Q: The target is UPF0102 protein BPSY_1764, from Bifidobacterium.

Target sequence: MTQHHINSLHGYADHQRTIASIRSLLLDPGISAKRVGALGETYVAAWLASRGWTILDRNWGTRYGELDIVGADPEGILVFVEVKTRRSTTFGHAQEAVDSRKQAHLRSVAAQWMIAPEHRRSRAGIRFDVVTLTLTDGGLSLRHIPGAF

Starting binder sequence: MRRRSSREARAEARTAVKDILAIFGVDASAFSEEELQFFVRLAMSGGKKPSPSDVSRFFRIMRRVMDSKEEAALILEHILSFRP

This is the structural model for those sequences.
């Protein structure tokens, strides 16, 4: 069995261990705000991978902006995922929305990703998702909004 | 450089044009072959500024499929950023 096949067979269990480790770090009351954001993105990448996604890139960007996660869902749709990590004091739909200026910005960075020679590939489709990770007292909740814009 | 021949570069430009359009929610099937070849010609320009008539033609074509002039301008910008 090749290393690629070995990783595929064990990917779910590895991703669950990663998720558990990151959850513990995120729930540490001493964690800094910058570290929360970075760990939240890593948590979401591992969570998507555990659901059969292929993670193609993370924190990819140019001097004009950054894509949090670039992935292919299990059906081969190329998906650009915006991750929002926050501590719970208030939760609502407006906090999950990406305004129109940010949407245009993210589409532009995604276009730059796609025209880079190393990223040119066939695809089943293109989609933009939002994943919100909310830290509450003693817990964490994840909301995945496919096709958010 | 990844480009080896003119034919290969045009094929890659065509793929890039279709991907840029799809990013902004536009299916390439909305355009005639002549219109797609016009977009490919813009992509093959190596970043040279398009003529005013080319700009007008581009926006006239895009008005058929989208209301946002701002998004159409972004599509043009990314097409012109392609390097064959």
């Amino acid at each position: 069995m090749t290393q690629h096949h070995i990783n595929s067979l064990h990917g779910y269990a590895d991703h669950q261990r990663t998720i558990a480790s990151i959850r513990s770090l995120l729930l540490d009351p001493g964690i800094s705000a910058k570290r929360v954001g970075a760990l939240g993105e890593t948590y979401v990448a591992a969570w998507l991978a555990s659901r059969g996604w292929t993670i193609l890139d993370r924190n990819w960007g140019t001097r004009y902006g950054e894509l949090d996660i670039v992935g292919a869902d299990p059906e081969g749709i190329l998906v650009f995922v915006e991750v929002k990590t926050r501590r719970s004091t208030t939760f609502g739909h407006a906090q999950e929305a990406v305004d129109s200026r940010k949407q245009a910005h993210l589409r532009s960075v995604a276009a730059q990703w796609m025209i880079a020679p190393e990223h040119r590939r066939s695809r089943a489709g293109i989609r933009f998702d939002v994943v919100t990770l909310t830290l509450t007292d003693g817990g964490l909740s994840l909301r995945h909004i496919p096709g958010a814009f | 450089m990844r480009r080896r021949s003119s034919r290969e570069a045009r094929a890659e430009a065509r793929t890039a044009v279709k991907d840029i359009l799809a990013i902004f929610g536009v299916d390439a099937s909305a355009f005639s072959e002549e219109e797609l070849q016009f977009f490919v010609r813009l992509a093959m320009s190596g970043g040279k500024k398009p003529s005013p008539s080319d700009v007008s033609r581009f926006f006239r074509i895009m008005r058929r499929v989208m209301d946002s002039k701002e998004e159409a301008a972004l599509i043009l910008e990314h097409i012109l950023s392609f390097r064959p």

A: Every structure and binding effect discussed here is a computational prediction, not a measurement.

Q: In your opinion, does R2→L push the binder's affinity up or down?

A: Neither direction, the prediction suggests. Position 2 lies in a loop at the start of the binder, where neither arginine nor leucine keeps in contact with the target. The starting design remains the reference, against which variants are compared.

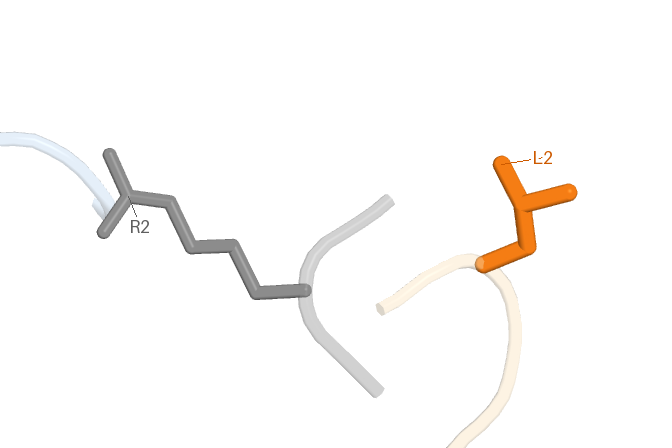
R2→L, with the old binder laid onto the new pose and no target residue near enough to draw; close-ups show old side chains in gray, new ones in orange and target residues in blue. Each close-up shows one of several predicted models, with close polar atoms joined by dashes; the description keeps to bonds found in a majority of the models.

Q: Would the binder bind better or worse after I20→T?

A: Far worse, as modelled. I20, on the binder's first helix, rests against the target's I115, and with threonine there is no reliable bound structure. A polar hydroxyl is probably a poor fit for this greasy contact. Isoleucine stays.

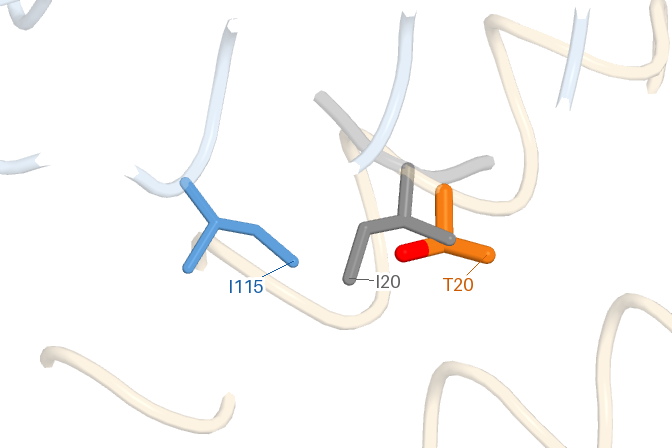
I20→T beside the target's I115.

Q: If you tried D19→Y/F24→K, what outcome for binding would you anticipate?

A: A large predicted decline, so both are dropped. In the reference, D19 touches the target's M114 and forms a salt bridge with its R123, while F24 leans on its R107. The variant cannot be placed with confidence. Tyrosine gives up the charge pair and lysine puts a positive charge near an arginine, but their effects can't be separated.

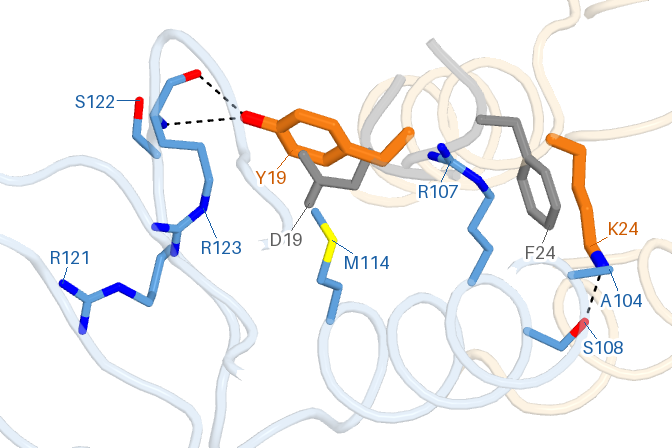
D19→Y/F24→K among target residues including R107, M114 and R123.

Q: What is your verdict on H78→Y: a help, a hindrance, or neither?

A: A major hindrance, computationally. H78, on the binder's fourth helix, hydrogen-bonds to the target's S108 and nestles against its A111 and Q112. Tyrosine leaves the binding position uncertain, perhaps because its longer side chain can neither fit there nor reproduce that bond. Histidine is retained.

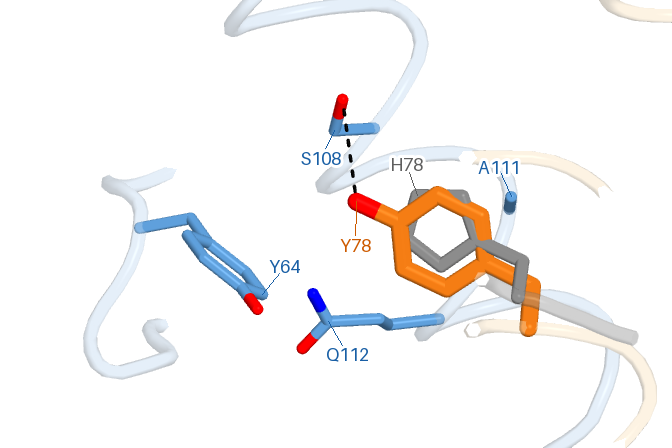
H78→Y with the target's Y64, S108, A111 and Q112.

Q: What happens to binding in the D19→W/F24→W variant?

A: It is predicted to go up sharply. W19 gives up the salt bridge but lies across the target's M114, R123, G125 and I126. W24 extends its position's reach from the target's R107 to A104 and S108. Elsewhere, the binder's R83 gains a backbone hydrogen bond to the target's R120, while the binder's H78 loses its bond to S108 and its contact with Q112.

Broad rings covering more surface may outweigh the losses, though neither tryptophan can be credited alone. This becomes the reference.

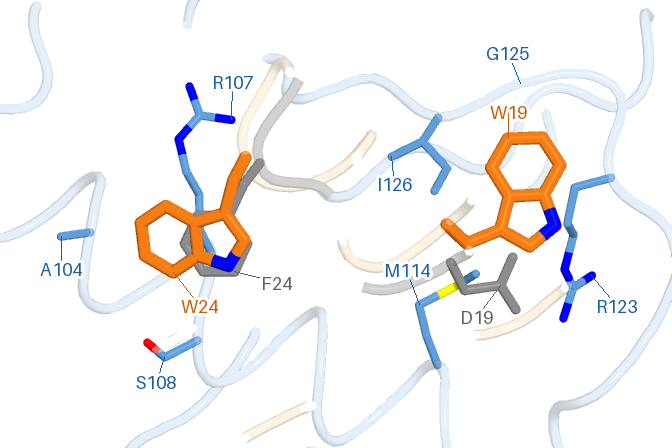
D19→W/F24→W with target residues including A104, R107, S108, M114, R123 and I126.

Q: Do you think E12→N pushes affinity up or down?

A: Down, by the prediction. E12, on the first helix, forms a salt bridge with the target's R120, and the shorter, neutral asparagine makes no lasting contact. The binder's E77 picks up a salt bridge to the target's R63 and a hydrogen bond to its Y64, but these apparently don't compensate. Glutamate stays.

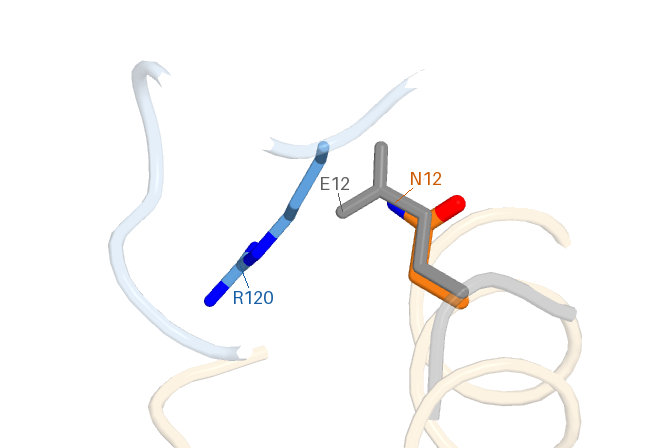
E12→N near the target's R120.

Q: Would binding be better or worse after I20→V/L74→Y/F82→N?

A: It is expected to be much worse. In the reference, I20 meets the target's I115, L74 on the fourth helix grazes its S108, and F82 in the binder's tail lies against its R120. No convincing complex emerges for the variant. Losing the ring at 82 or crowding position 74 could be responsible, but no mutation is isolated, and none is carried forward.

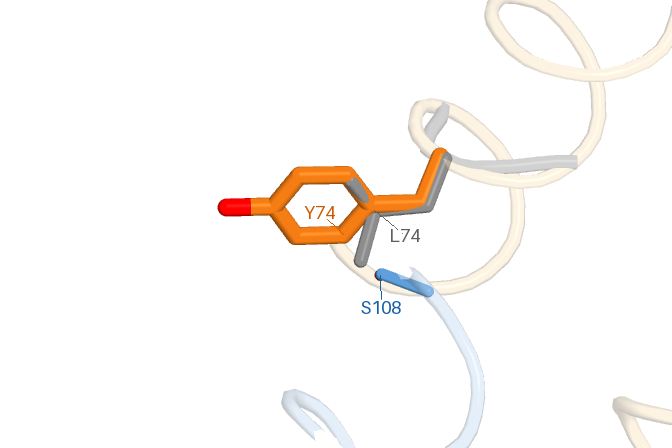
L74→Y near the target's S108, with the variant laid onto the earlier design's pose.

Q: What outcome would you anticipate from F82→L alone?

A: A decline in predicted binding. Phenylalanine lies against the target's R120, whereas leucine contacts its I115 instead. An aromatic face can associate favorably with arginine's flat, charged end, so greasiness alone may not suffice here. The reference keeps F82.

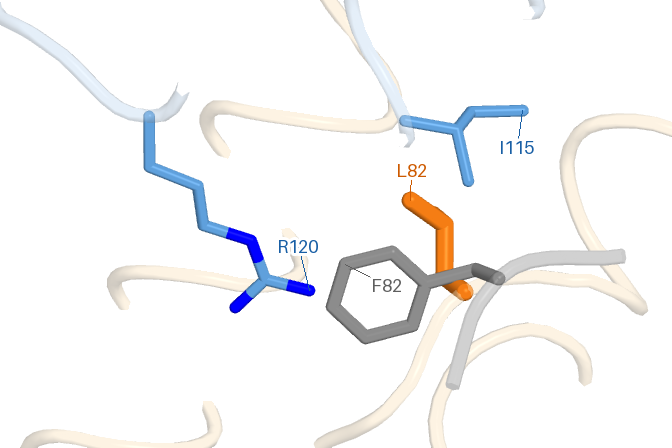
F82→L with the target's I115 and R120.

Q: Is E12→D a help, a hindrance, or neither?

A: A hindrance in the modelling, and it is set aside. Aspartate keeps the negative charge but is one carbon shorter, and the salt bridge to the target's R120 dwindles to a faint contact. Reach seems to matter as well as charge.

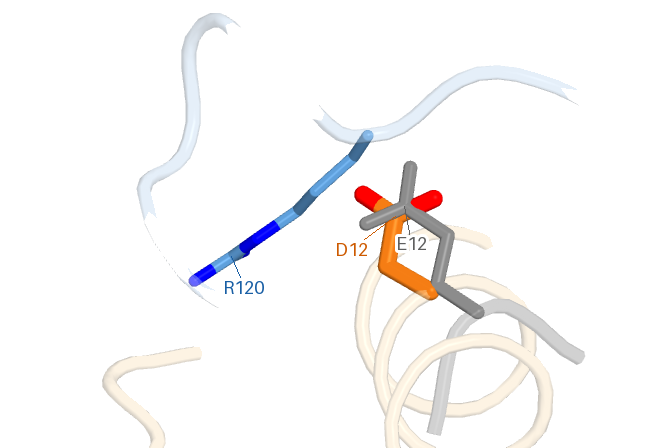
E12→D beside the target's R120.

Q: What happens to binding with E12→Q/F82→I?

A: It likely goes down a long way. Glutamine has glutamate's length without its charge, and only brushes the target's R120. Isoleucine leaves R120 and scarcely reaches the target's I115, while the binder's W24 loses touch with the target's S108. Weakening both side-chain holds on one arginine plausibly explains the size of the drop. The reference is unchanged.

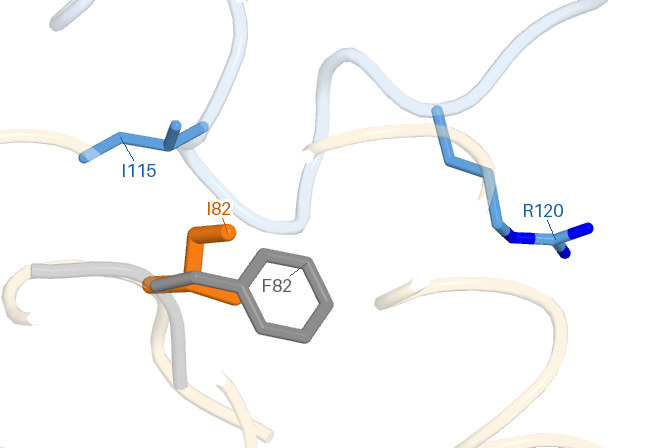
F82→I with the target's I115 and R120.

Q: Which way do you think W19→Y/I23→V/S53→E pushes affinity?

A: Down, according to the prediction. Y19 keeps the target's M114 and R123 and hydrogen-bonds to the R123 backbone, but no longer covers G125 and I126. V23, on the first helix, retains isoleucine's contacts with the target's R107, I126 and F128 while losing A110, A111 and M114. Position 53, on the third helix, stays clear of the target.

The binder's E77 again engages the target's R63 and Y64. Reduced coverage may account for the decline, but it can't be pinned on one mutation, and all are discarded.

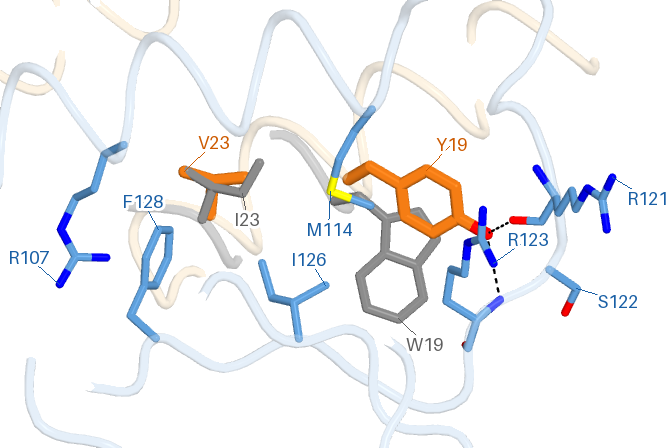
W19→Y/I23→V with target residues including R107, M114, R123, I126 and F128.

Q: Would the binder do better or worse after L74→M/F82→L/R83→P?

A: Worse, in the computed comparison. M74 skims the target's S108, just as leucine does. L82 again trades the target's R120 for I115, and P83 touches its P117 in place of the backbone hydrogen bond to R120. F82→L is unfavorable by itself, so it could explain the result without the others. None is kept.

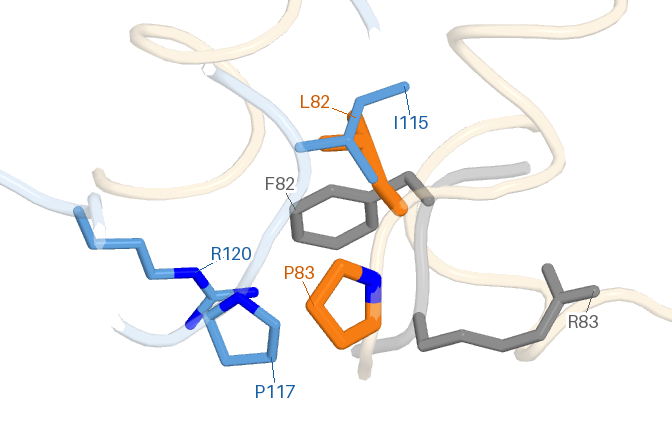
F82→L/R83→P with the target's I115, P117 and R120.

Q: If you tried I20→Y/W24→N/R83→D, what would you anticipate?

A: A steep predicted decline, with no dependable bound arrangement. A bulky, hydroxyl-bearing ring replaces the isoleucine against the target's I115, and a small amide replaces the tryptophan covering its A104, R107 and S108. The charge also reverses at 83, the position with a backbone hydrogen bond to the target's R120. Any of these could contribute, and the reference stands.

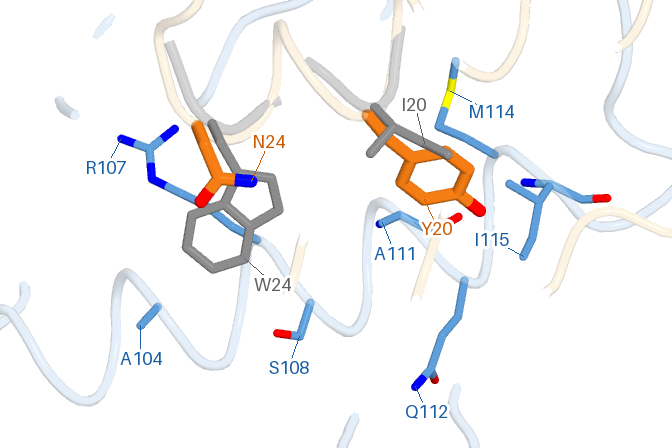
I20→Y/W24→N near target residues including R107, S108 and I115, with the variant laid onto the earlier design's pose.

Q: Your verdict on I23→A: help, hindrance, or neither?

A: A predicted help. Alanine keeps the backbone hydrogen bond to the target's R107 but sheds isoleucine's packing against R107, A110, A111, M114, I126 and F128. The binder's A22 now touches the target's I126, and its E77 engages the target's R63 and Y64.

A smaller side chain may let the helix settle more comfortably. The contacts don't fully explain the gain, though, since the E77 interactions also appear in variants that fare worse. This is the new reference, with W19, A23 and W24.

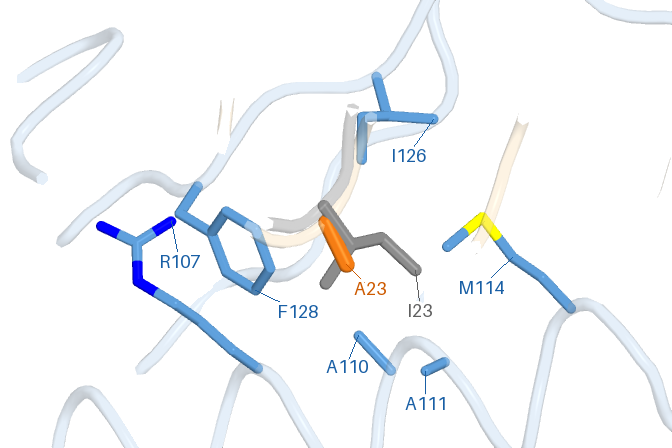
I23→A with the target's R107, A110, A111, M114, I126 and F128.

Q: What happens to binding in the A22→E/A23→Q variant?

A: It likely falls heavily, and the complex becomes too uncertain to read. In the reference, A22 touches the target's I126 and A23 has its backbone hydrogen bond to R107. Long polar side chains probably suit this largely hydrophobic patch poorly, though either mutation might dominate. Both alanines stay.

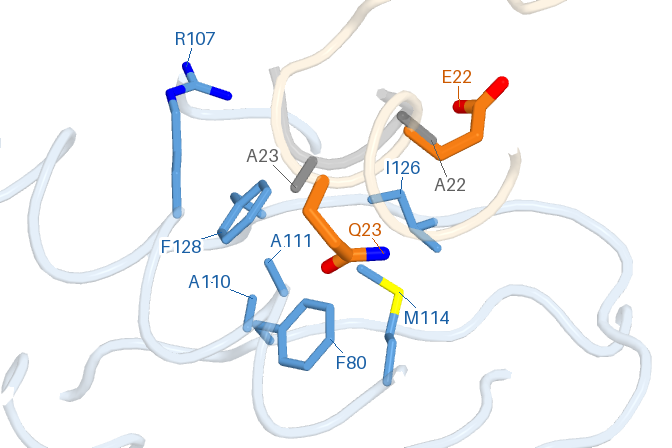
A22→E/A23→Q near target residues including R107, M114, I126 and F128, with the variant laid onto the earlier design's pose.

Q: Do you expect L74→G/R83→W to push affinity up or down?

A: Far down, as computed, with no trustworthy placement on the target. L74 has only a glancing contact with the target's S108, but glycine could destabilize the binder's fourth helix. Tryptophan might disturb the tail, where R83 has its backbone hydrogen bond to the target's R120. The cause is unresolved, and neither is adopted.

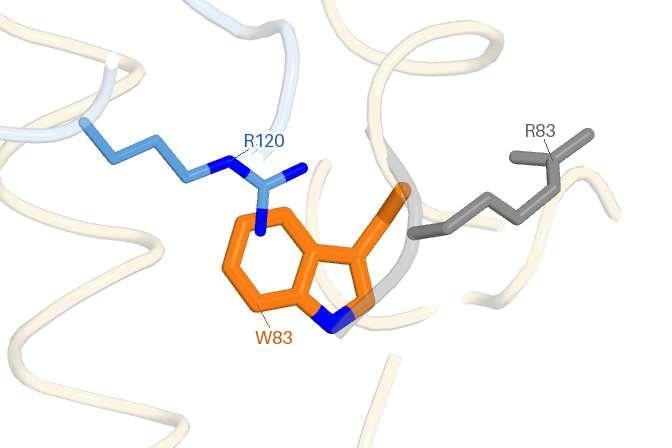
R83→W near the target's R120, with the variant laid onto the earlier design's pose.

Q: Would binding be better or worse after V55→T?

A: Neither, it is predicted to be similar. Position 55, on the third helix, makes no persistent contact with the target as either residue, so the added hydroxyl has little to affect at the interface. The reference keeps valine.

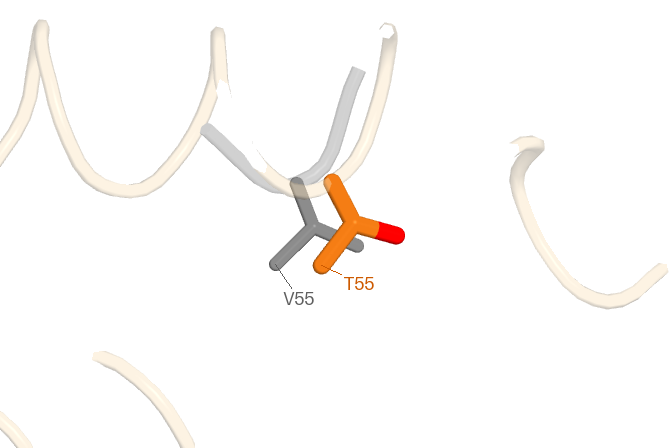
V55→T, with no target residue close enough to draw.

Q: What outcome would you anticipate from W19→D/I20→V/W24→F?

A: A predicted improvement. D19 gives up the target's G125 and I126 but still touches M114 and restores the salt bridge to R123. V20 contacts the target's A111 where isoleucine meets I115. F24 keeps the target's R107 and S108 and releases A111, which the binder's A23 now touches.

Smaller side chains may let the helix sit closer while recovering a charge pair, though no single mutation can take the credit. All are carried forward.

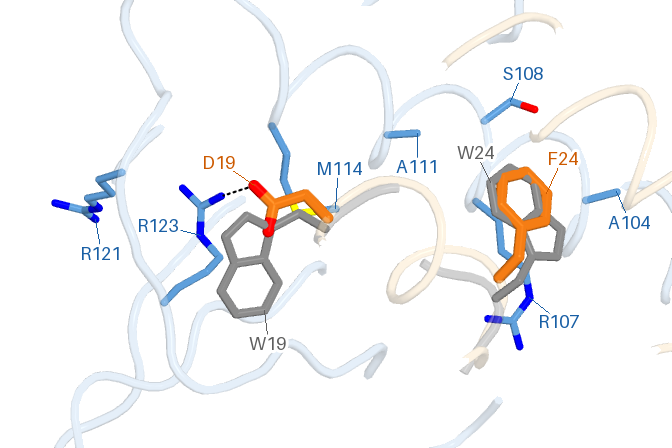
W19→D/W24→F with target residues including R107, S108, A111, M114 and R123.

Q: Which design is best overall?

A: That last variant, which is predicted to bind far better than the start and has a confidently modelled interface. With positions 19 and 24 back to their original residues, it differs from the start only by I20→V/I23→A.

Final binder sequence: MRRRSSREARAEARTAVKDVLAAFGVDASAFSEEELQFFVRLAMSGGKKPSPSDVSRFFRIMRRVMDSKEEAALILEHILSFRP

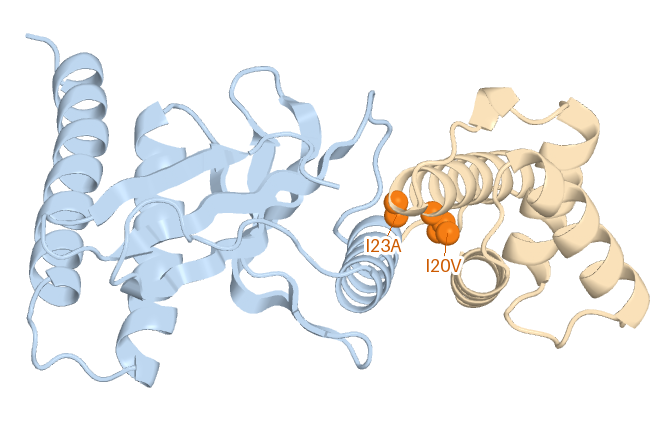
The whole final complex, with the target in pale blue, the binder in pale orange and the side chains that differ from the start as orange spheres.

Q: What does this target want from a binder?

A: The predictions favor a compact, nonpolar face on the binder's first helix. A16, V20, A22 and A23 meet the target's A111, I115 and I126, and A23 has a backbone hydrogen bond to its R107. Small side chains do well here even at the cost of contacts.

Around that face, they favor partners for the target's arginines: glutamate at 12 for its charge and reach to R120, phenylalanine at 82 against the same residue, and an aromatic ring at 24 against R107. The binder's R83 adds a backbone hydrogen bond to R120. At 19, aspartate pairs with the target's R123, although tryptophans at 19 and 24 do better while I20 and I23 are present.

On the fourth helix, histidine is favored at 78, where it hydrogen-bonds to the target's S108 and Q112. The binder's S81 also bonds to Q112, and its E77 engages the target's R63 and Y64, though neither is varied directly.

The predictions argue against threonine at 20, tyrosine at 78, a shorter or neutral residue at 12 and losing the ring at 82. Long polar residues at 22 and 23 and non-aromatic polar ones at 24 also look unfavorable, though that evidence comes only from combined mutations.